Antibody variants against a fosfomycin resistance glutathione transferase

The target is a glutathione transferase from Pseudomonadota that inactivates the antibiotic fosfomycin.

Target sequence: MLKSLNHITITVSDLEKSLHFYIEILGMKLHAKWTNGAYLSVGGLWFCLSLGRPSPGTDYSHIAFSVETSDFSAAQKSLMAINIEMWKENSSEGDSIYFLDPDGYKLEIHVGTLQSRLDSLKNLPYSGLEIF

Starting antibody Fv: VH: QVQLVQSGAEVKKPGASVKVSCKASGYKFKYGDINWVRQATGQGLEWMGWMDPSNGKTGYAQKFQGRVTMTRNTSISTAYMELSSLRSEDTAVYYCARDGYYSVNRKRVVMNVWGQGTTVTVSS VL: QSVLTQPPSVSAAPGQKVTISCSGSSSNIGDYKVYWYQQLPGTAPKLLIYSNSQRQSGIPDRFSGSKSGTSATLGITGLQTGDEADYYCGTYDDSLGDSVVFGGGTKLTVL

The predicted pose of the binder on its target:
């Protein structure tokens, strides 16, 4: 029934600061902008900013973006240069950085795929793991 | 290289004003709050306030309300702190410091780059 | 009068470890993240630790930070003579006119 993830929308409190974060730091492409929002893209994914009053969660829910292995060090350097706040240290398969956006939303940059994760788990399974 | 370079030392008489400049380079000036912190000789750090270069908004420590003004000129990437009605107790080194995180939360203040400091001496 | 309390001084020999405490209240350390700064003689402060325990880029892992309740601690292991400095904790305080507050500072002497 469902075909794919169509878009993601996040609420931001300062549109200009968030636009510069997602475009300049994360490398997203701007397609449209108006008084209360913007449409960006990253790797074909439609990513929306909506001006409002964000309420970022405190739980594990987050958005992960892909980077190629060859780009990870440069991405890490860009985030460290702005003294990014991290919300978790990586302990999972594949290189990752877990960081916050300007409003405190949990984000991740990850090298790897679902398949590479499943391959890793065959050697070091989680408690109660089942793979299908 | 991210850098904050401050104006030179000032000697002032009581009752005068001083305006210290802080020129930023190596980053996009509009995307980091500038804080001002002072330190009297042999004493600790005292926060004076913050200024958001993107819109000019400020928040001042209560002790300095009415005497301090923090401004910027975005075309030359420069922040300013002006302290009026100077007294001998205002003799200190004044620092500008940048928060490089794009946070909109003023309850999370990271001062990751500091200027070299500006000595202001107030004496009769 | 410092809202955050630090010991005025601490000392230890090269290679040893020290901790520097920072005591506050529910209006500051209890609810807000703690930052640590190093000030070498004659220089501007330098950020060591932000958000309680995150090291600033370029800070060696022998520097560590933690927070419990209304107190925070800076830990330094493998002391070197170059660590001799003043150390300040800082945080946000929401009592009487929201502000940033610093501890009174701790002078570290390496003997």
């Amino acid at each position: 029934m469902l075909k794919s993830l169509n878009h993601i929308t996040i609420t931001v409190s300062d549109l200009e600061k968030s636009l510069h974060f997602y475009i300049e730091i994360l490398g997203m492409k701007l397609h449209a902008k108006w008084t209360n929002g913007a449409y960006l893209s990253v790797g074909g994914l439609w990513f929306c900013l909506s001006l409002g009053r964000p309420s970022p969660g405190t739980d594990y829910s987050h958005i992960a973006f892909s980077v190629e292995t060859s780009d990870f060090s440069a991405a890490q350097k860009s985030l460290m240069a702005i003294n990014i706040e991290m919300w978790k240290e990586n302990s999972s398969e594949g290189d990752s950085i877990y960081f916050l956006d300007p409003d405190g939303y949990k984000l991740e940059i990850h090298v790897g795929t679902l398949q590479s994760r499943l391959d890793s788990l065959k050697n070091l399974p989680y408690s109660g793991l089942e793979i299908f | 290289q991210v850098q904050l370079v401050q104006s030179g030392a000032e000697v002032k008489k009581p009752g005068a004003s001083v305006k210290v400049s802080c020129k930023a380079s190596g980053y996009k000036f509009k995307y980091g709050d500038i804080n001002w912190v002072r330190q009297a000789t042999g004493q600790g750090l005292e926060w004076m306030g913050w200024m958001d270069p993107s819109n000019g908004k400020t928040g001042y420590a209560q002790k300095f309300q009415g005497r301090v003004t923090m401004t910027r000129n975005t075309s030359i990437s420069t922040a300013y702190m002006e302290l009026s009605s100077l007294r001998s107790e205002d003799t200190a080194v004044y620092y500008c410091a940048r928060d490089g995180y794009y946070s909109v939360n003023r309850k999370r203040v990271v001062m990751n780059v500091w200027g070299q400091g500006t000595t202001v001496t107030v004496s009769s | 009068q410092s809202v955050l309390t630090q010991p005025p001084s601490v000392s230890a020999a090269p290679g040893q470890k020290v901790t520097i405490s920072c005591s506050g209240s529910s209006s500051n350390i209890g609810d807000y993240k703690v930052y640590w700064y190093q000030q070498l003689p004659g220089t501007a402060p330098k950020l060591l630790i932000y958000s309680n325990s995150q090291r600033q880029s370029g800070i060696p892992d022998r520097f560590s930070g933690s927070k419990s309740g209304t107190s925070a601690t800076l830990g330094i292991t493998g002391l070197q003579t170059g660590d001799e400095a003043d150390y300040y904790c800082g945080t946000y305080d929401d009592s009487l006119g929201d502000s940033v507050v610093f501890g009174g500072g701790t002078k570290l002497t390496v003997l």

The site on the target includes a helix carrying K17, H20 and F21, the stretch from M80 to M86, and L100 to D103. Antibody residues are marked heavy or light, and all others are the target's. Numbering is sequential along each chain, not by an antibody scheme. All complexes here are modelled, and every binding outcome is a prediction drawn from them. Each mutant is made from and compared with the parent, the best design so far.

1. Does heavy Y102K/light Y50H make the antibody stickier in the model? Heavy Y102 rests against F21, I25 and I82, while light Y50 lies on N83 and hydrogen-bonds to the I84 backbone. Result: No, it is predicted to be less sticky. No reliable pose emerges, though a charged lysine plausibly suits that hydrophobic patch poorly.

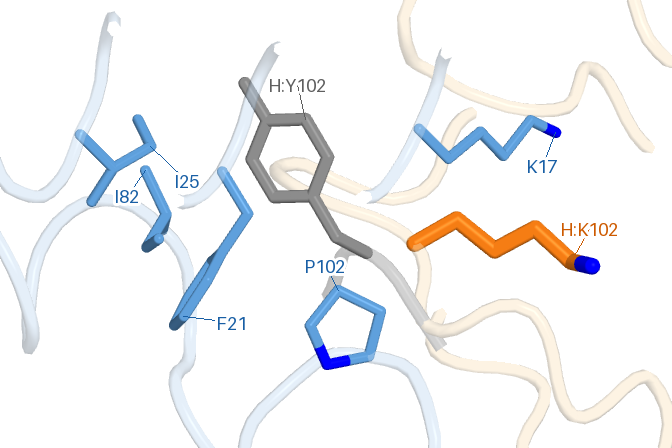
Heavy Y102K near target F21, I25 and I82, with the old side chain gray, the new one orange and target residues blue. Each close-up shows one of several predicted models, with close polar atoms joined by dashes; the text follows the consensus of the predictions, so the two can differ.

2. Is heavy Y101W/R106W likely to strengthen binding? Heavy Y101 touches I84 and E85, and heavy R106 sits near the similarly charged K17. Result: No, it probably weakens it greatly. The complex cannot be placed with confidence. Two bulky indoles in CDR-H3 may cost more than relieving charge repulsion gains.

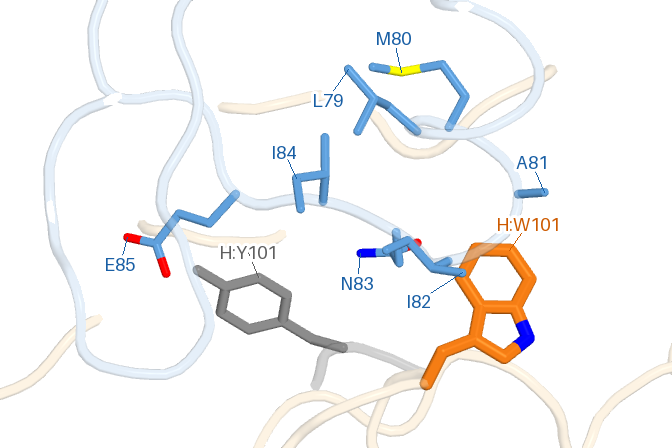
Heavy Y101W overlaid on the parent's pose, beside target L79 to E85.

3. Does heavy S103E/N112T reduce predicted binding? Heavy S103 grazes K17 and P102, and heavy N112 leans on N83. Result: Yes, computed binding falls sharply. Without a dependable pose, the cause is unclear.

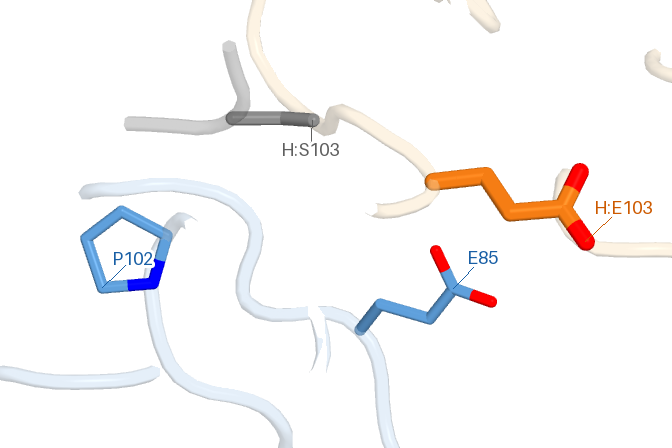
Heavy S103E overlaid on the parent's pose, with target E85 and P102.

4. What would you expect heavy R108Y/light Q54N to do to binding? Heavy R108 forms a salt bridge with E85. Light Q54 touches E85 and M86 and hydrogen-bonds to the M86 backbone. Result: Probably weaken it. The new geometry is uncertain, but tyrosine cannot replace the positive charge, and asparagine may be too short to reach the backbone.

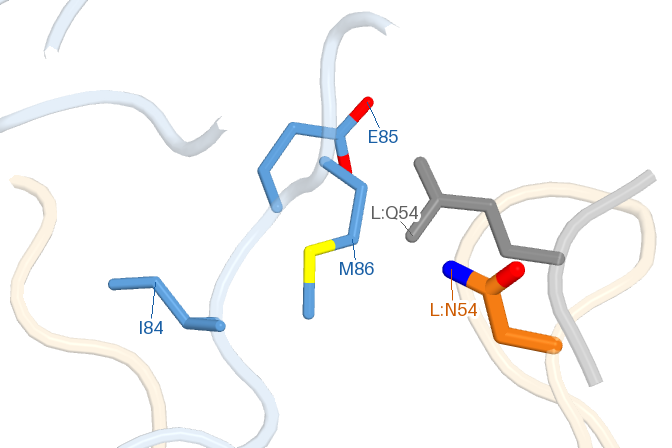
Light Q54N beside target I84, E85 and M86.

5. How would you characterise the outcome of heavy Y102V/light S53K? Heavy Y102 contacts F21, I25 and I82, whereas light S53, in CDR-L2, has no consistent partner. Result: Improved predicted binding, and this mutant becomes the parent. Heavy V102 lies against K17 and H20, light K53 forms a salt bridge with E89, and heavy R108 gains a hydrogen bond to the N83 backbone. The added charge pair or a less crowded loop could be responsible.

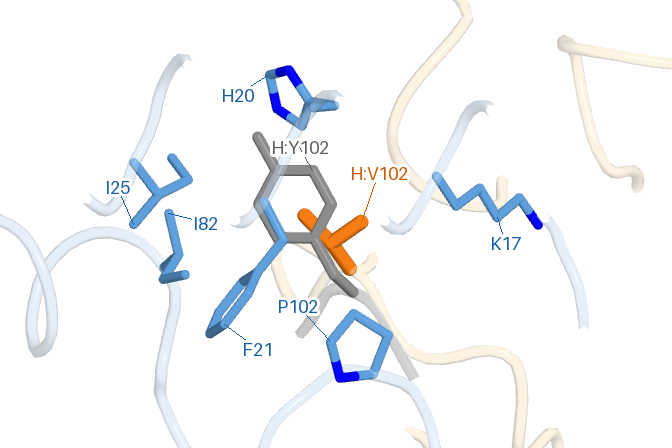
Heavy Y102V among target K17, H20, F21, I25 and I82.

6. Does heavy S54W/light Q54N gain or lose affinity? Heavy S54, in CDR-H2, only brushes K17. Light Q54 hydrogen-bonds to the backbone at I84 and M86. Result: It is predicted to lose a great deal. Heavy W54 meets E16 and heavy S103 bonds to the P102 backbone, but light N54 hardly reaches M86. Shortening the amide side chain probably sacrifices valuable hydrogen bonds, although the tryptophan may share the blame.

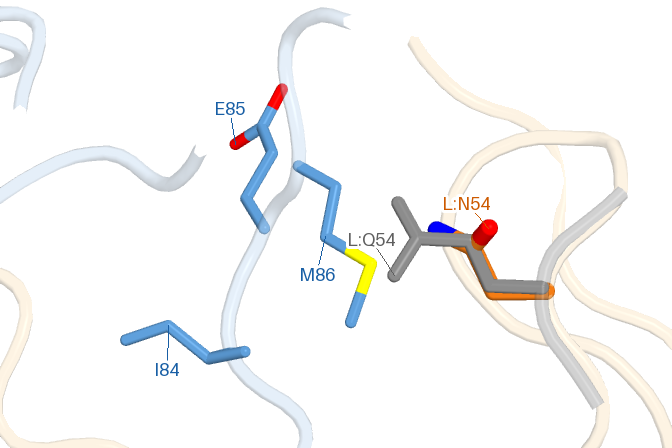
Light Q54N with target I84, E85 and M86.

7. Does heavy V102Y/N112Q make the modelled antibody stickier? Heavy V102 touches K17 and H20, and heavy N112 hydrogen-bonds to N83. Result: No, it is computed to be less sticky. Heavy Y102 contacts H20, I25 and I82, while heavy Q112 keeps the N83 bond and adds one to the A81 backbone. These contacts do not explain the loss.

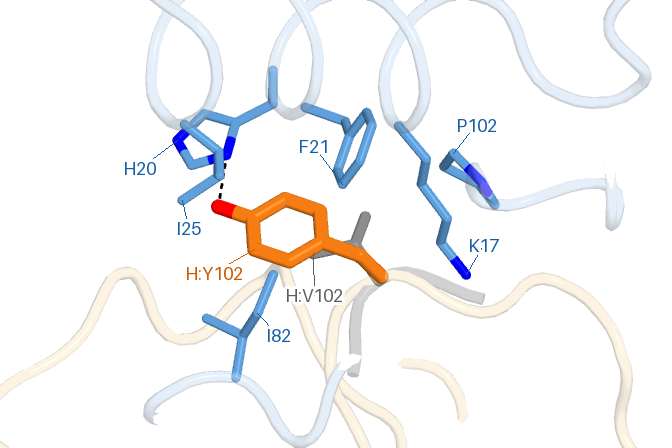
Heavy V102Y near target K17, H20, I25 and I82.

8. Is heavy Y101G likely to strengthen binding? In the parent, this tyrosine lies on I84 and E85 and hydrogen-bonds to the backbone at L100 and D101. Result: Yes, likely, and the substitution is carried forward. Glycine merely skims I82, but its neighbours shift: heavy V102 leaves H20 for F21 and I82, and heavy V104 settles on P102. Heavy R108 loses its N83 bond. Removing the ring probably gives CDR-H3 the room or flexibility to seat its hydrophobic residues better.

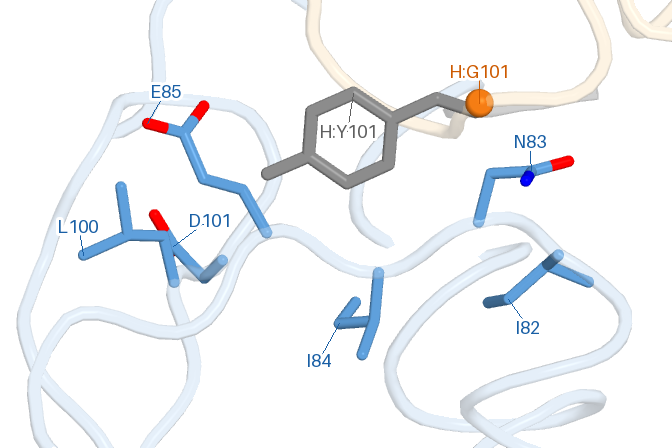
Heavy Y101G with target I82, I84, E85, L100 and D101.

9. Does heavy V102Y/N105R reduce binding? Heavy V102 now sits on F21 and I82, and heavy N105 scarcely meets P102. Result: Yes, predicted binding drops. The tyrosine hydrogen-bonds to H20 and covers F21, I25 and I82, and the arginine pairs with E85. However, heavy D52 loses its salt bridge to K17 and light S51 its contact with E85. The new contacts may come at the expense of more useful ones.

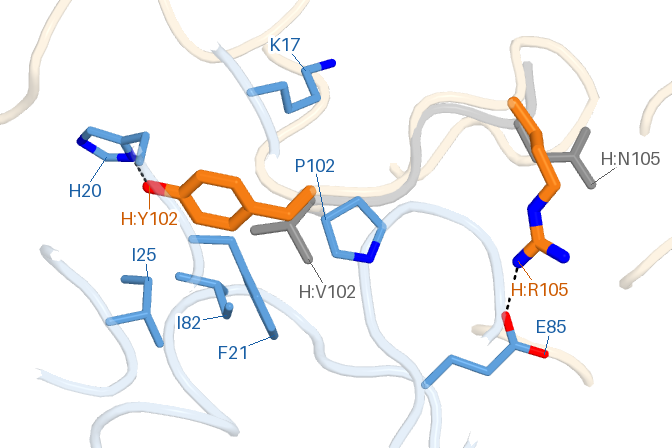
Heavy V102Y/N105R with target K17, H20, F21, I82 and E85.

10. What, if anything, would you expect from light Q56T? This CDR-L2 glutamine hydrogen-bonds to N83. Result: Probably no change in binding, so the parent stays. The shorter threonine makes only glancing contact with N83. The bond appears dispensable, perhaps because other antibody residues also hold N83.

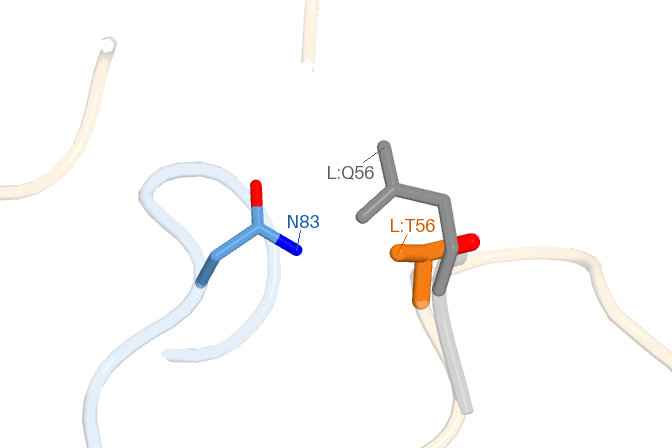
Light Q56T beside target N83.

11. How would you characterise the outcome of heavy Y31F/V102Y? Heavy Y31, in CDR-H1, rests on H20, and heavy V102 on F21 and I82. Result: Essentially unchanged predicted binding, and the parent is retained. Phenylalanine keeps the H20 contact, while the new tyrosine adds I25 and a hydrogen bond to H20. Salt bridges from heavy K28 to E24 and heavy D52 to K17 disappear, as does the repulsion between heavy R106 and K17. Gains and losses may cancel.

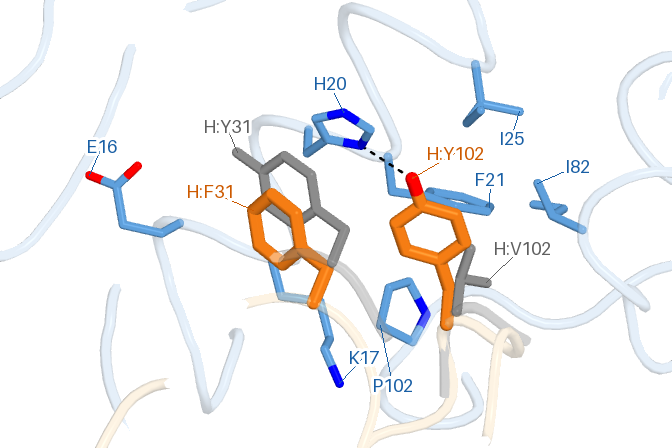
Heavy Y31F/V102Y with target K17, H20, F21, I25 and I82.

12. Does heavy G101I/light S57K gain or lose affinity? Heavy G101 is in faint contact with I82, as light S57 is with M80 and A81. Result: It loses much of its computed affinity. Heavy I101 presses on N83, heavy V104 no longer packs against P102, and light K57 finds no lasting partner. Renewed bulk at heavy 101 plausibly undoes the fit that glycine allows, though the lysine's effect is not isolated.

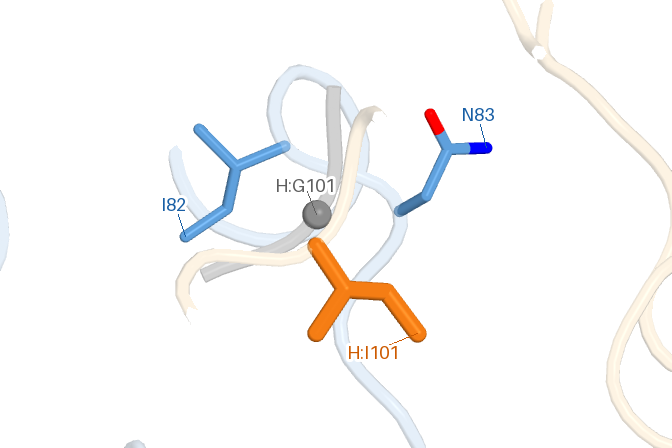
Heavy G101I beside target I82 and N83.

13. Does light Q54Y/S57A make the antibody stickier in the model? Light Q54 hydrogen-bonds to the I84 and M86 backbone, and light S57 grazes M80 and A81. Result: No, it is predicted to be far less sticky. There is no trustworthy pose to inspect. A glutamine amide can both donate and accept hydrogen bonds along a backbone, an arrangement that a large phenol is unlikely to copy.

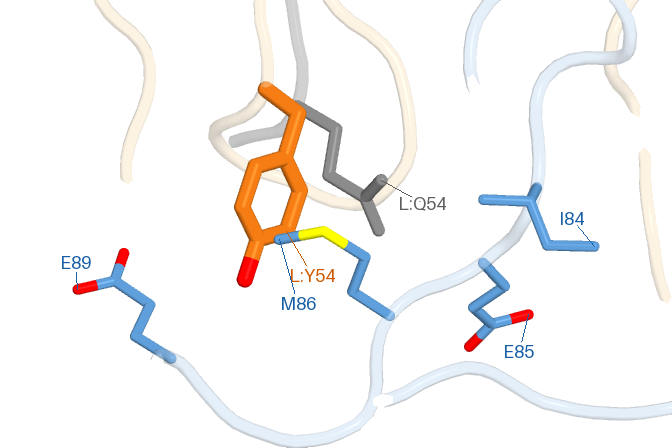
Light Q54Y overlaid on the parent's pose, with target I84, E85, M86 and E89.

14. Is light Y50L likely to strengthen binding? This framework tyrosine lies on N83 and hydrogen-bonds to the I84 backbone. Result: No, it probably weakens it. Leucine still touches N83 but has no hydroxyl for the backbone, and heavy N112 also loses its bond to N83. Packing alone seems insufficient here.

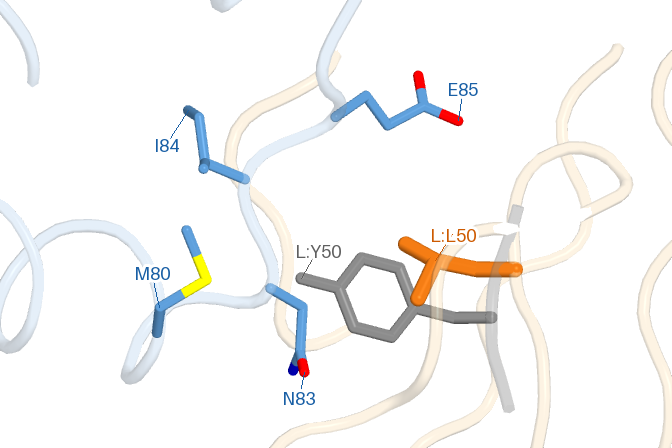
Light Y50L near target M80, N83, I84 and E85.

15. Does heavy G100T/V102Y reduce binding? Heavy G100 just brushes I82, and heavy V102 contacts F21 and I82. Result: No, predicted binding increases, and this mutant becomes the parent. Heavy T100 rests on I82 and hydrogen-bonds to its backbone. Heavy Y102 keeps F21 and I82, extends to I84, E85, L100, D101 and P102, and bonds to the E85 and L100 backbone. Hydrogen bonds also form from heavy G101 to K17, heavy R108 to N83 and light S51 to E85, although the heavy D52 salt bridge is lost. Threonine may steer the tyrosine into space once filled by heavy Y101, but it is never tested alone.

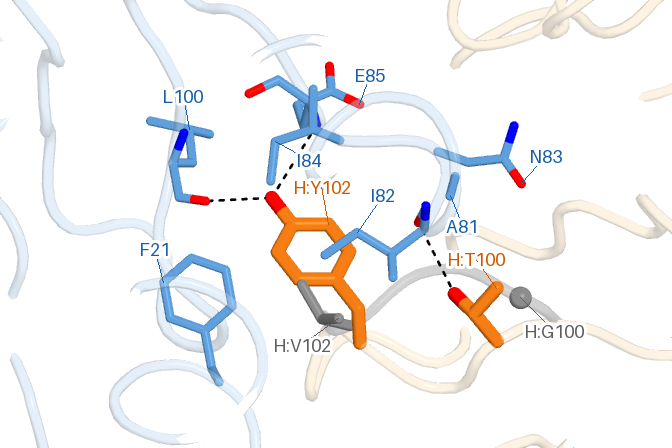
Heavy G100T/V102Y with target F21, I82, I84, E85 and L100.

16. What would you expect heavy Y31L/light K33R to do to binding? Heavy Y31 contacts H20, and light K33, in CDR-L1, forms a salt bridge with E85. Result: Probably weaken it, so the parent stands. Both replacements keep those contacts, yet heavy Y102 loses its hold on E85, and heavy R108 trades its N83 bond for packing against E85. The larger arginine may disturb this crowded region, though the leucine could also contribute.

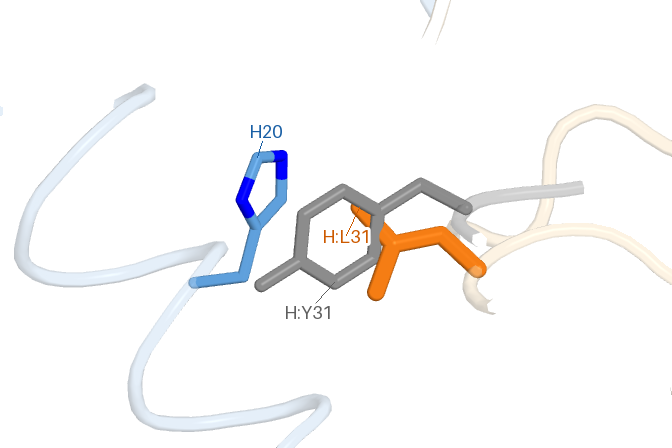
Heavy Y31L beside target H20.

The best design overall is mutant 15, predicted to bind far better than the start and with a confidently modelled interface. It carries heavy G100T/Y101G and light S53K, with heavy 102 back at its original tyrosine.

Final sequence: VH: QVQLVQSGAEVKKPGASVKVSCKASGYKFKYGDINWVRQATGQGLEWMGWMDPSNGKTGYAQKFQGRVTMTRNTSISTAYMELSSLRSEDTAVYYCARDTGYSVNRKRVVMNVWGQGTTVTVSS VL: QSVLTQPPSVSAAPGQKVTISCSGSSSNIGDYKVYWYQQLPGTAPKLLIYSNKQRQSGIPDRFSGSKSGTSATLGITGLQTGDEADYYCGTYDDSLGDSVVFGGGTKLTVL

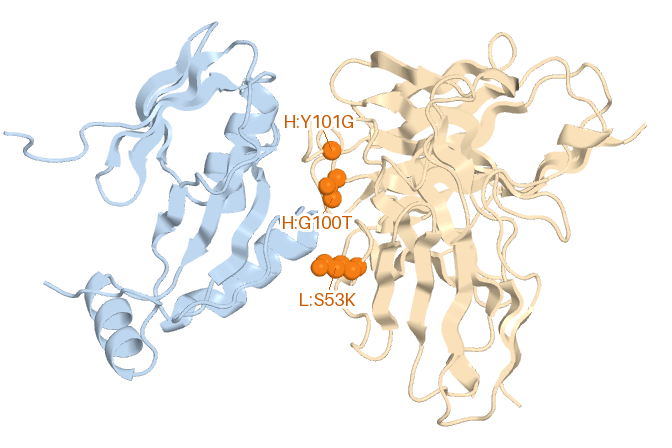
The whole final complex, with the target pale blue, the antibody pale orange and side chains that differ from the start as orange spheres.

What does this target want from a binder? The predictions favor a CDR-H3 with threonine at heavy 100 against I82, glycine at heavy 101, tyrosine at heavy 102 reaching from F21 to L100, and a compact hydrophobic valine at heavy 104 on P102. Context matters, since restoring that tyrosine accompanies an improvement only alongside the threonine.

They also favor polar groups with the reach to bond to the I84 and M86 backbone, supplied by light Y50 and light Q54. Heavy N112 holds N83, the positive charges of heavy R108 and light K33 meet E85, and an aromatic ring at heavy 31 covers H20. Light Q56 tolerates threonine. The value of light K53 is uncertain, as its E89 salt bridge is not among the final contacts.

The predictions argue against bulk at heavy 101 and against replacing light Y50 or light Q54. More tentatively, they discourage lysine at heavy 102 and further arginines around E85. Added contacts alone do not ensure better predicted binding, so each substitution is best judged together with its effects on its neighbours.